Engineer: The target is Prp, a ribosomal processing cysteine protease from Eubacteriales. Its site is mostly helical, a nonpolar surface with several acidic residues alongside.

Target sequence: MIKINIGKDSAGTIRTFVVKGHAGFAEEGSDIVCSAISAIAYTAVGAIEELIGLKGFFKQKNGFMSCKLDMELSPEKRHDANVIMATAEIGFKQIEFAYPDYVKVLDEEV

The starting design, a 94-residue minibinder with three helices: GSSSLSLEIVKELLKEFAKIVKEGAKKARERLEAGEIDEETAIYEALENGARAMLRLIRRLEEELEKTDDEEVRKQLEALIEALSLFAKAIQRF

In silico complex, binder last:
Amino acid sequence: MIKINIGKDSAGTIRTFVVKGHAGFAEEGSDIVCSAISAIAYTAVGAIEELIGLKGFFKQKNGFMSCKLDMELSPEKRHDANVIMATAEIGFKQIEFAYPDYVKVLDEEV
Amino acid sequence: GSSSLSLEIVKELLKEFAKIVKEGAKKARERLEAGEIDEETAIYEALENGARAMLRLIRRLEEELEKTDDEEVRKQLEALIEALSLFAKAIQRF
């Protein structure tokens, strides 16, 4: 099971996503469901790095991804980052819908 | 085995994908800085470039699908193609 935790503040603004686990869709090693999640994450991260101008907010290792935007941002940059993060959330939920036995998307308050 | 080789090809294609996505976002930033587009447009262009890169990735995966008769590899490639197609469609609705 892969668990994707979407961290939202009190206004509903997405500040984090954290991906943990393995889907078990295929044999040992990288799982194709993990590959789909990675593609979605890389799309969001690339846009945030270049358009918001952030570094060091994304970490990845086997069975783990973390995107954390806890830093202070201008209201405009926070809004722009949220558009990008909301797009990633849509993608993660589409994977959950397609592979519900392998992926769970969870909301949490941060 | 052939399963391992094909999954290694997928990892390499994802590395290329990540690079293309970042370069497209960089190009959107350059247009923003040049005053050619506003911030909202730059975000849309970066995300749409990601969708186009995803369509290229899908075509590459379809080529790999045609090259293999290994059922495990085919199952995995078909699932990845479907998942990426869903996300690319979601971006195009912006």

Analyst: All the structures and effects on binding here come from computational prediction, and none is measured.

Engineer: Every swap is in the binder. What happens with L7->G and L47->A?

Analyst: L7 in helix 1 grazes target I32, and L47 in helix 2 rests on target T87. The mutant ranks far lower than the start and has no reliable predicted pose. Losing two leucines may weaken the interface or the binder's own fold, though neither swap can be blamed alone.

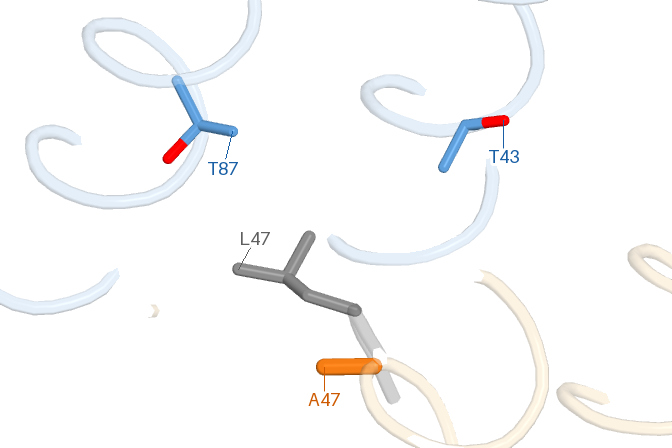
L47->A near target T43 and T87, with the old side chain gray, the new one orange and target residues blue. Throughout, dashed lines are the polar contacts of just the one model drawn; the text follows the consensus of the predictions, so the two can differ.

Engineer: And A18->G with L84->G?

Analyst: A18 in helix 1 lies against target Y42, while L84 in helix 3 just reaches target A36 and A39. By the score, this is far inferior to the start. Neither glycine holds a steady contact, and binder K26 leaves target E50. Glycine removes packing surface and tends to loosen helices, and both effects may matter.

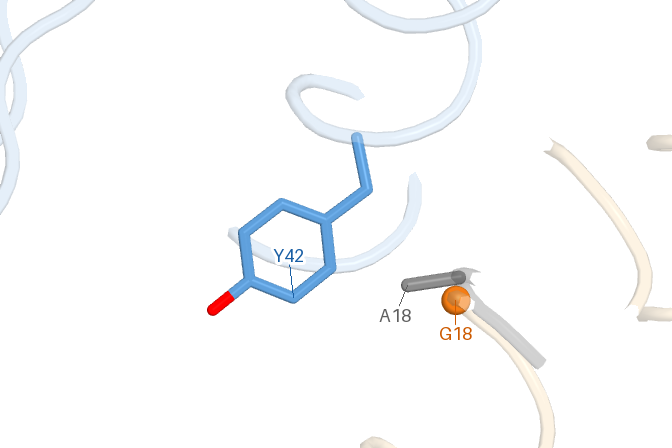
A18->G beside target Y42.

Engineer: What about F17->Y?

Analyst: F17 in helix 1 sits against target A39 and Y42. The mutant ranks lower than the start. Tyrosine keeps A39 and hydrogen-bonds to target T43 but loses Y42. Elsewhere, binder L84 gains target A36 and binder F94 loses target T87. The new bond apparently does not repay the lost packing.

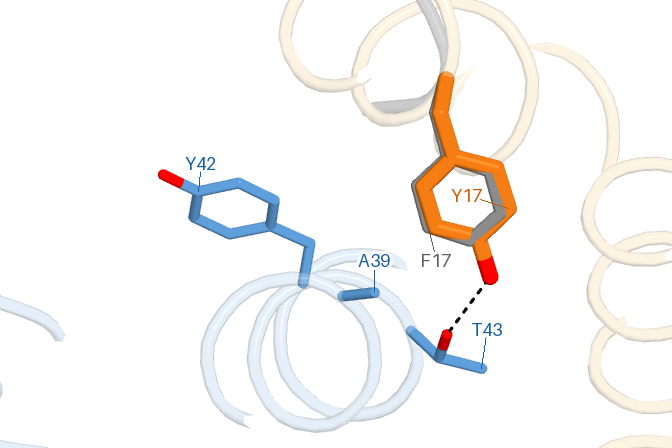
F17->Y with target A39, Y42 and T43.

Engineer: How does A18->M fare?

Analyst: It replaces the alanine facing target Y42, and the result is inferior to the start by the score. Methionine still meets Y42, while binder I91 takes over from F94 on target T87. Alanine may already fill the available space, so a longer side chain could shift the helices.

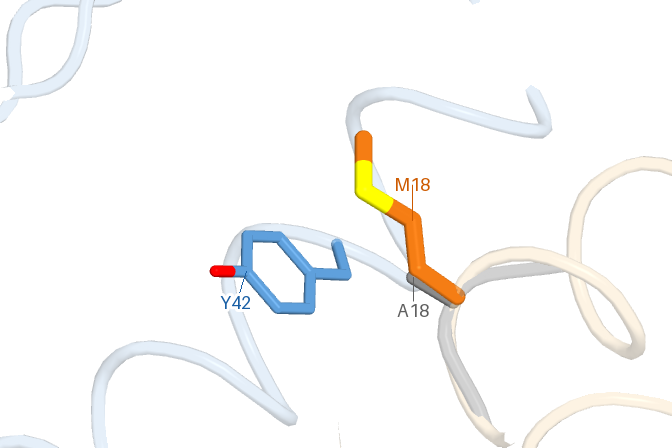
A18->M next to target Y42.

Engineer: Suppose the swap is L47->Y.

Analyst: That is the leucine on target T87. This mutant ranks far below the start, and its placement on the target is uncertain. A bulky ring with a polar tip may fit poorly into the space leucine occupies.

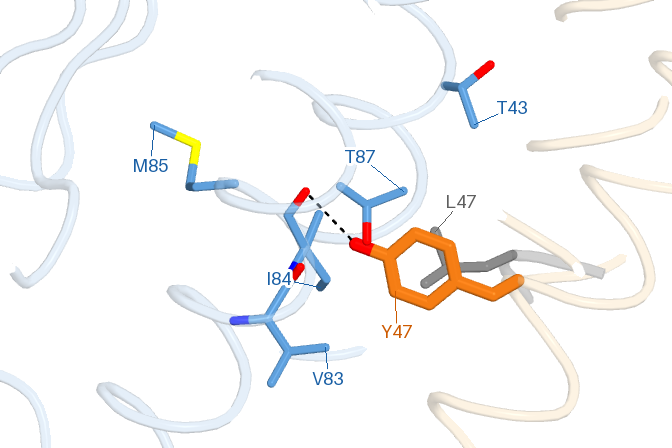
L47->Y among target T43, V83, I84 and T87.

Engineer: What do V10->M and L80->M do together?

Analyst: V10 in helix 1 brushes target I32 and S35, and L80 in helix 3 covers those two plus target A36. The pair ranks lower than the start. M10 only skims S35, and M80 loses it. Binder I91 gains target T87, but binder K26 and F87 lose target E50 and T43, respectively. The flexible methionines may fit less snugly than the branched originals.

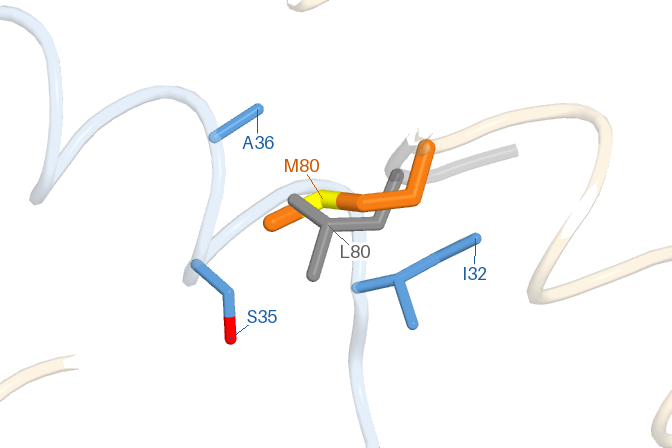
L80->M facing target I32, S35 and A36.

Engineer: And E72->D with Q76->R?

Analyst: Both are in helix 3, where E72 lightly touches target A26 and E27, and Q76 leans on target A26 and I32. By the score, the mutant is inferior to the start. D72 has no lasting contact, R76 keeps I32 and forms a salt bridge with target E28, and binder L84 gains target A36. These contacts do not explain the drop, though exposed salt bridges often contribute little.

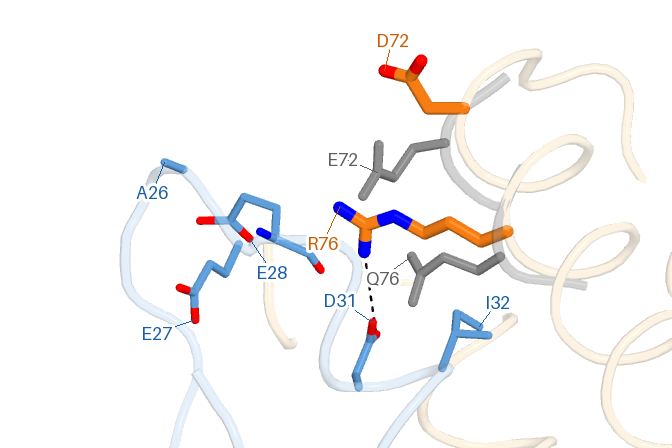
Q76->R and E72->D near target A26, E27, E28 and I32.

Engineer: What if L80->M comes with A25->G?

Analyst: L80 contacts target I32, S35 and A36, and A25 in helix 1 contacts target E50. This combination ranks far lower than the start, with no dependable pose. The other M80 mutant keeps a pose, which casts suspicion on a helix-loosening glycine without isolating it.

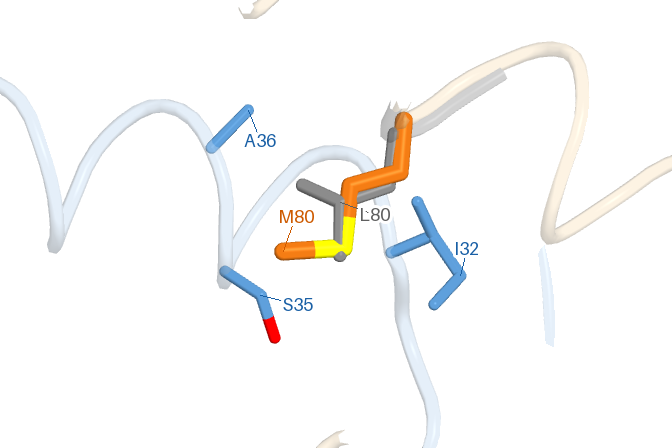
L80->M alongside target I32, S35 and A36.

Engineer: How about A28->R with R29->K?

Analyst: In helix 1, A28 grazes target L51, and R29 lies against target E50 in a salt bridge. The mutant is far inferior to the start by the score and cannot be placed with confidence. Arginine might crowd L51, or lysine might pair less well with E50.

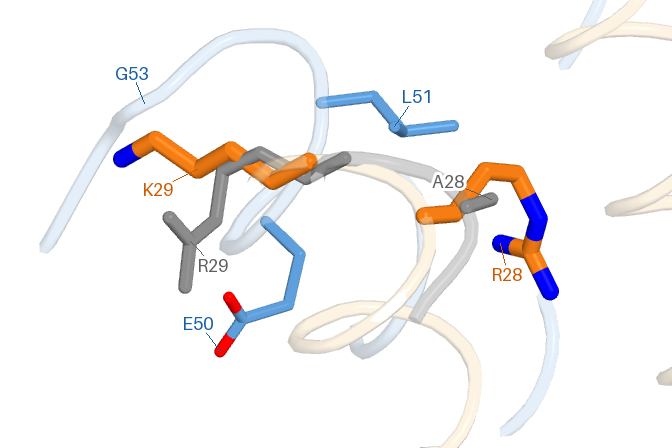
R29->K and A28->R, laid onto the earlier design's pose, with target E50, L51 and G53.

Engineer: What comes of K26->R with I43->V?

Analyst: K26 in helix 1 rests on target E50, and I43 in helix 2 meets target L51, D80 and I84. This mutant ranks far higher than the start and becomes the current lead, so both swaps carry forward. Both new residues keep those contacts, and V43 adds target V83. Binder E39, A46 and L47 also gain packing against target D80, L51 and I84, respectively. The smaller valine may let helix 2 settle closer, but its share cannot be separated from arginine's.

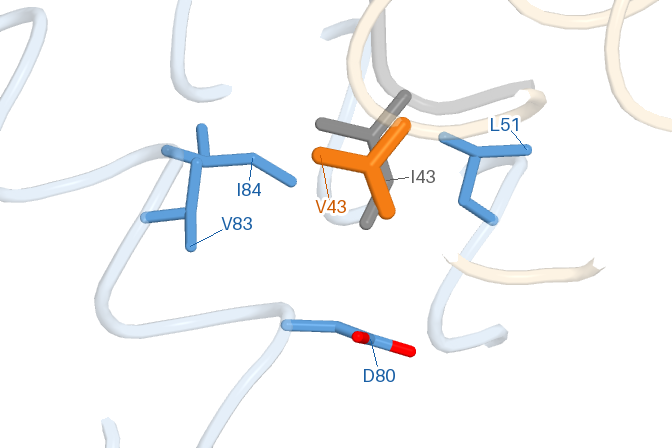
I43->V among target L51, D80, V83 and I84.

Engineer: From there, what does A42->D do?

Analyst: A42 in helix 2 just reaches target L51. The mutant ranks far lower than the current lead, and no trustworthy pose emerges. Placing a charge beside that leucine probably strips it of water without offering a partner.

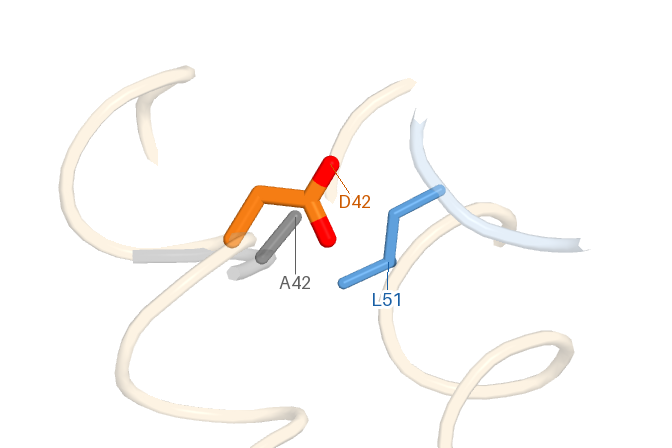
A42->D beside target L51.

Engineer: And A90->H?

Analyst: A90 in helix 3 makes only glancing contact with target I90 and Q94. The mutant is superior by the score, so H90 joins the current lead. Histidine packs against target I90, and its ring plausibly spans a gap that alanine leaves open.

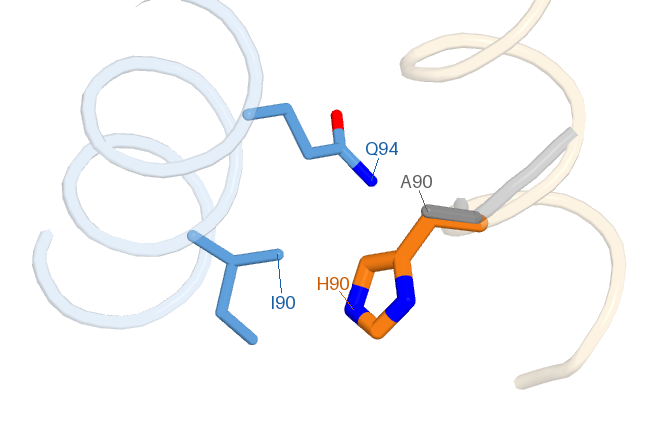
A90->H with target I90 and Q94.

Engineer: What about E39->S with A83->L?

Analyst: E39 in helix 2 sits against target D80, acid beside acid, and A83 in helix 3 skims target A36 and I95. The pair ranks higher, and both swaps enter the current lead. S39 hydrogen-bonds to target E76 and D80. L83 nestles against target A36, I95 and Y99, while binder A79 trades its packing on Y99 for target I32 and binder A42 gains target L51. Easing repulsion and filling a nonpolar hollow could each help.

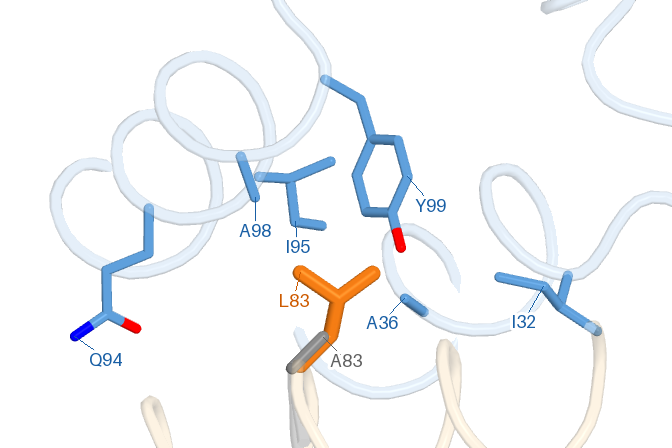
A83->L among target A36, I95, A98 and Y99.

Engineer: How do A25->L and L83->H fare?

Analyst: A25 touches target E50, and L83 occupies that hollow by target A36, I95 and Y99. Against the current lead, the mutant is far inferior by the score, with its pose unresolved. Histidine may be too polar for the hollow, or leucine too large beside E50.

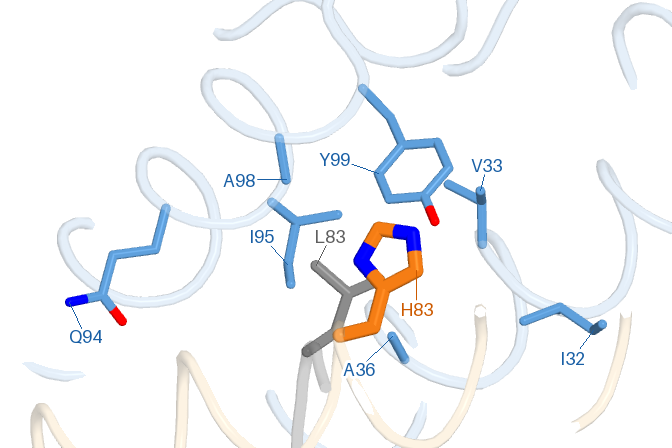
L83->H near target A36, I95, A98 and Y99.

Engineer: Take L84->I.

Analyst: In the current lead, L84 rests on target A36. The mutant ranks about level and is not kept. Isoleucine only brushes target A36 and A39, which suggests that close contact here is not essential.

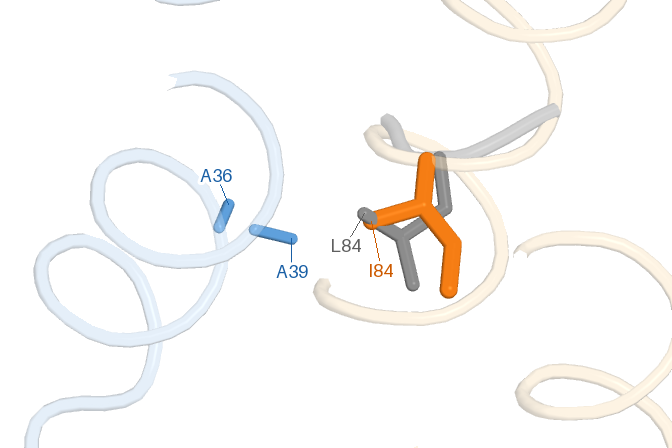
L84->I facing target A36 and A39.

Engineer: What happens with V43->Y and Y44->I?

Analyst: In helix 2, V43 fits among target L51, D80, V83 and I84, and Y44 leans on V83. The mutant ranks far below the current lead and lacks a reliable pose. Tyrosine may overfill the valine's space, although losing the ring at binder position 44 could also matter.

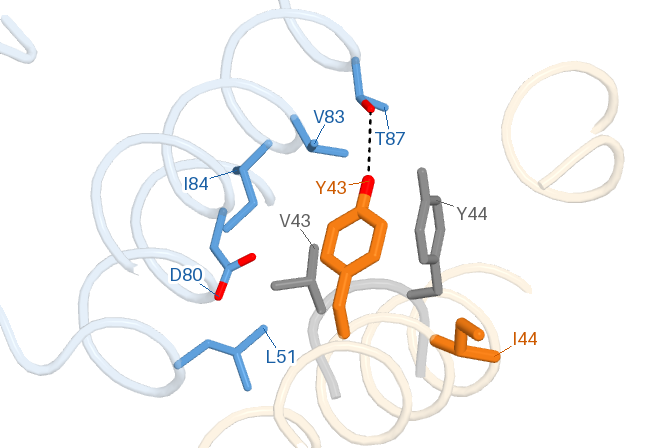
V43->Y and Y44->I with target L51, D80, V83 and I84.

Engineer: And S39->R with F87->Y?

Analyst: S39 hydrogen-bonds to target E76 and D80. F87 in helix 3 lies across target I40, T43, T87 and G91, with a backbone hydrogen bond to target Q94. The ranking is essentially unchanged, so the current lead stays. R39 forms salt bridges with both acids. Y87 hydrogen-bonds to the backbone of target T87 but loses T43 and Q94, and a few contacts shift elsewhere. Gains and losses may cancel, or both swaps may be neutral.

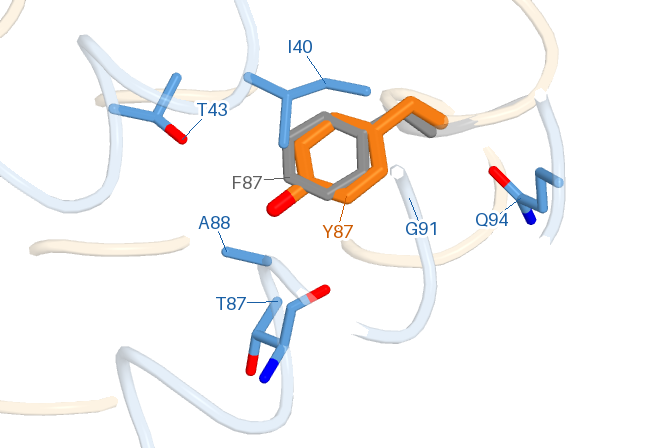
F87->Y among target I40, T43, T87 and G91.

Engineer: What do S4->Y and F94->Y do?

Analyst: S4 in helix 1 has no consistent target contact, and F94 at the binder's end rests on target T87. By the score, the mutant is on a par with the current lead, and neither swap is kept. Y4 also finds no steady partner, while Y94 retains T87 and adds a hydrogen bond to it. That bond may simply replace one with water.

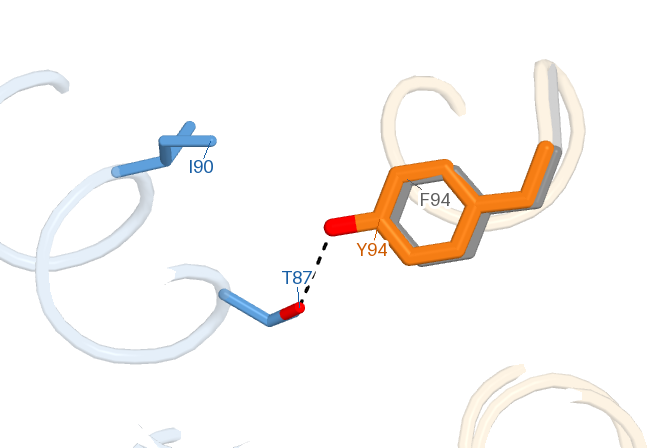
F94->Y beside target T87 and I90.

Engineer: Which design is best overall?

Analyst: The one carrying K26->R, E39->S, I43->V, A83->L and A90->H. It ranks far higher than the start, and its interface is predicted with confidence.

Its sequence: GSSSLSLEIVKELLKEFAKIVKEGARKARERLEAGEIDSETAVYEALENGARAMLRLIRRLEEELEKTDDEEVRKQLEALIELLSLFAKHIQRF

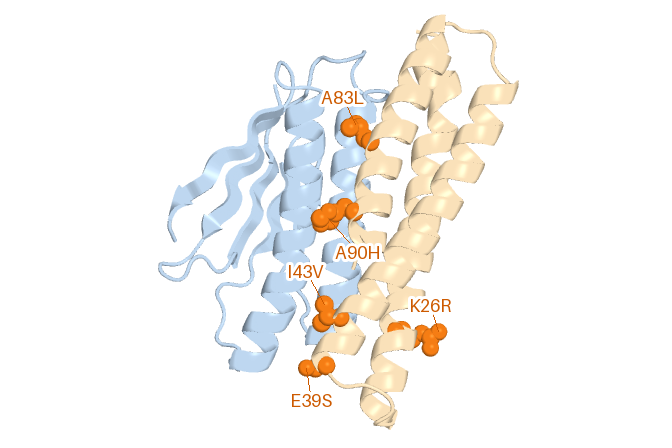
The whole final complex, with the target pale blue, the binder pale orange and side chains that differ from the start as orange spheres.

Engineer: So what does this target want from a binder?

Analyst: The predictions favor closely fitted nonpolar side chains across all three helices. In helix 1, binder L14, F17, A18 and V21 cover target S35, A39, Y42 and T43. In helix 2, small residues at binder 42, 43 and 46 meet target L51, and leucine at 47 meets target T87. In helix 3, binder L80 and L83 flank target A36, F87 spans two target helices, and histidine is preferred to alanine at 90, against target I90.

The acidic patches appear to suit basic or hydrogen-bonding partners. Binder K22, R26 and R29 face target E49 and E50, and serine or arginine at binder 39 pairs with target E76 and D80. Of the kept swaps, only A90->H is isolated, and the others are supported as pairs.

The predictions disfavor aspartate at binder 42, tyrosine at 17 or 47, and methionine at 18. With less certainty, the paired swaps argue against glycine in the helices, bulk at 25, 28 or 43, an acid at 39 and a polar ring at 83. An extra hydrogen bond or salt bridge does not by itself ensure stronger predicted binding, especially where nonpolar packing is lost.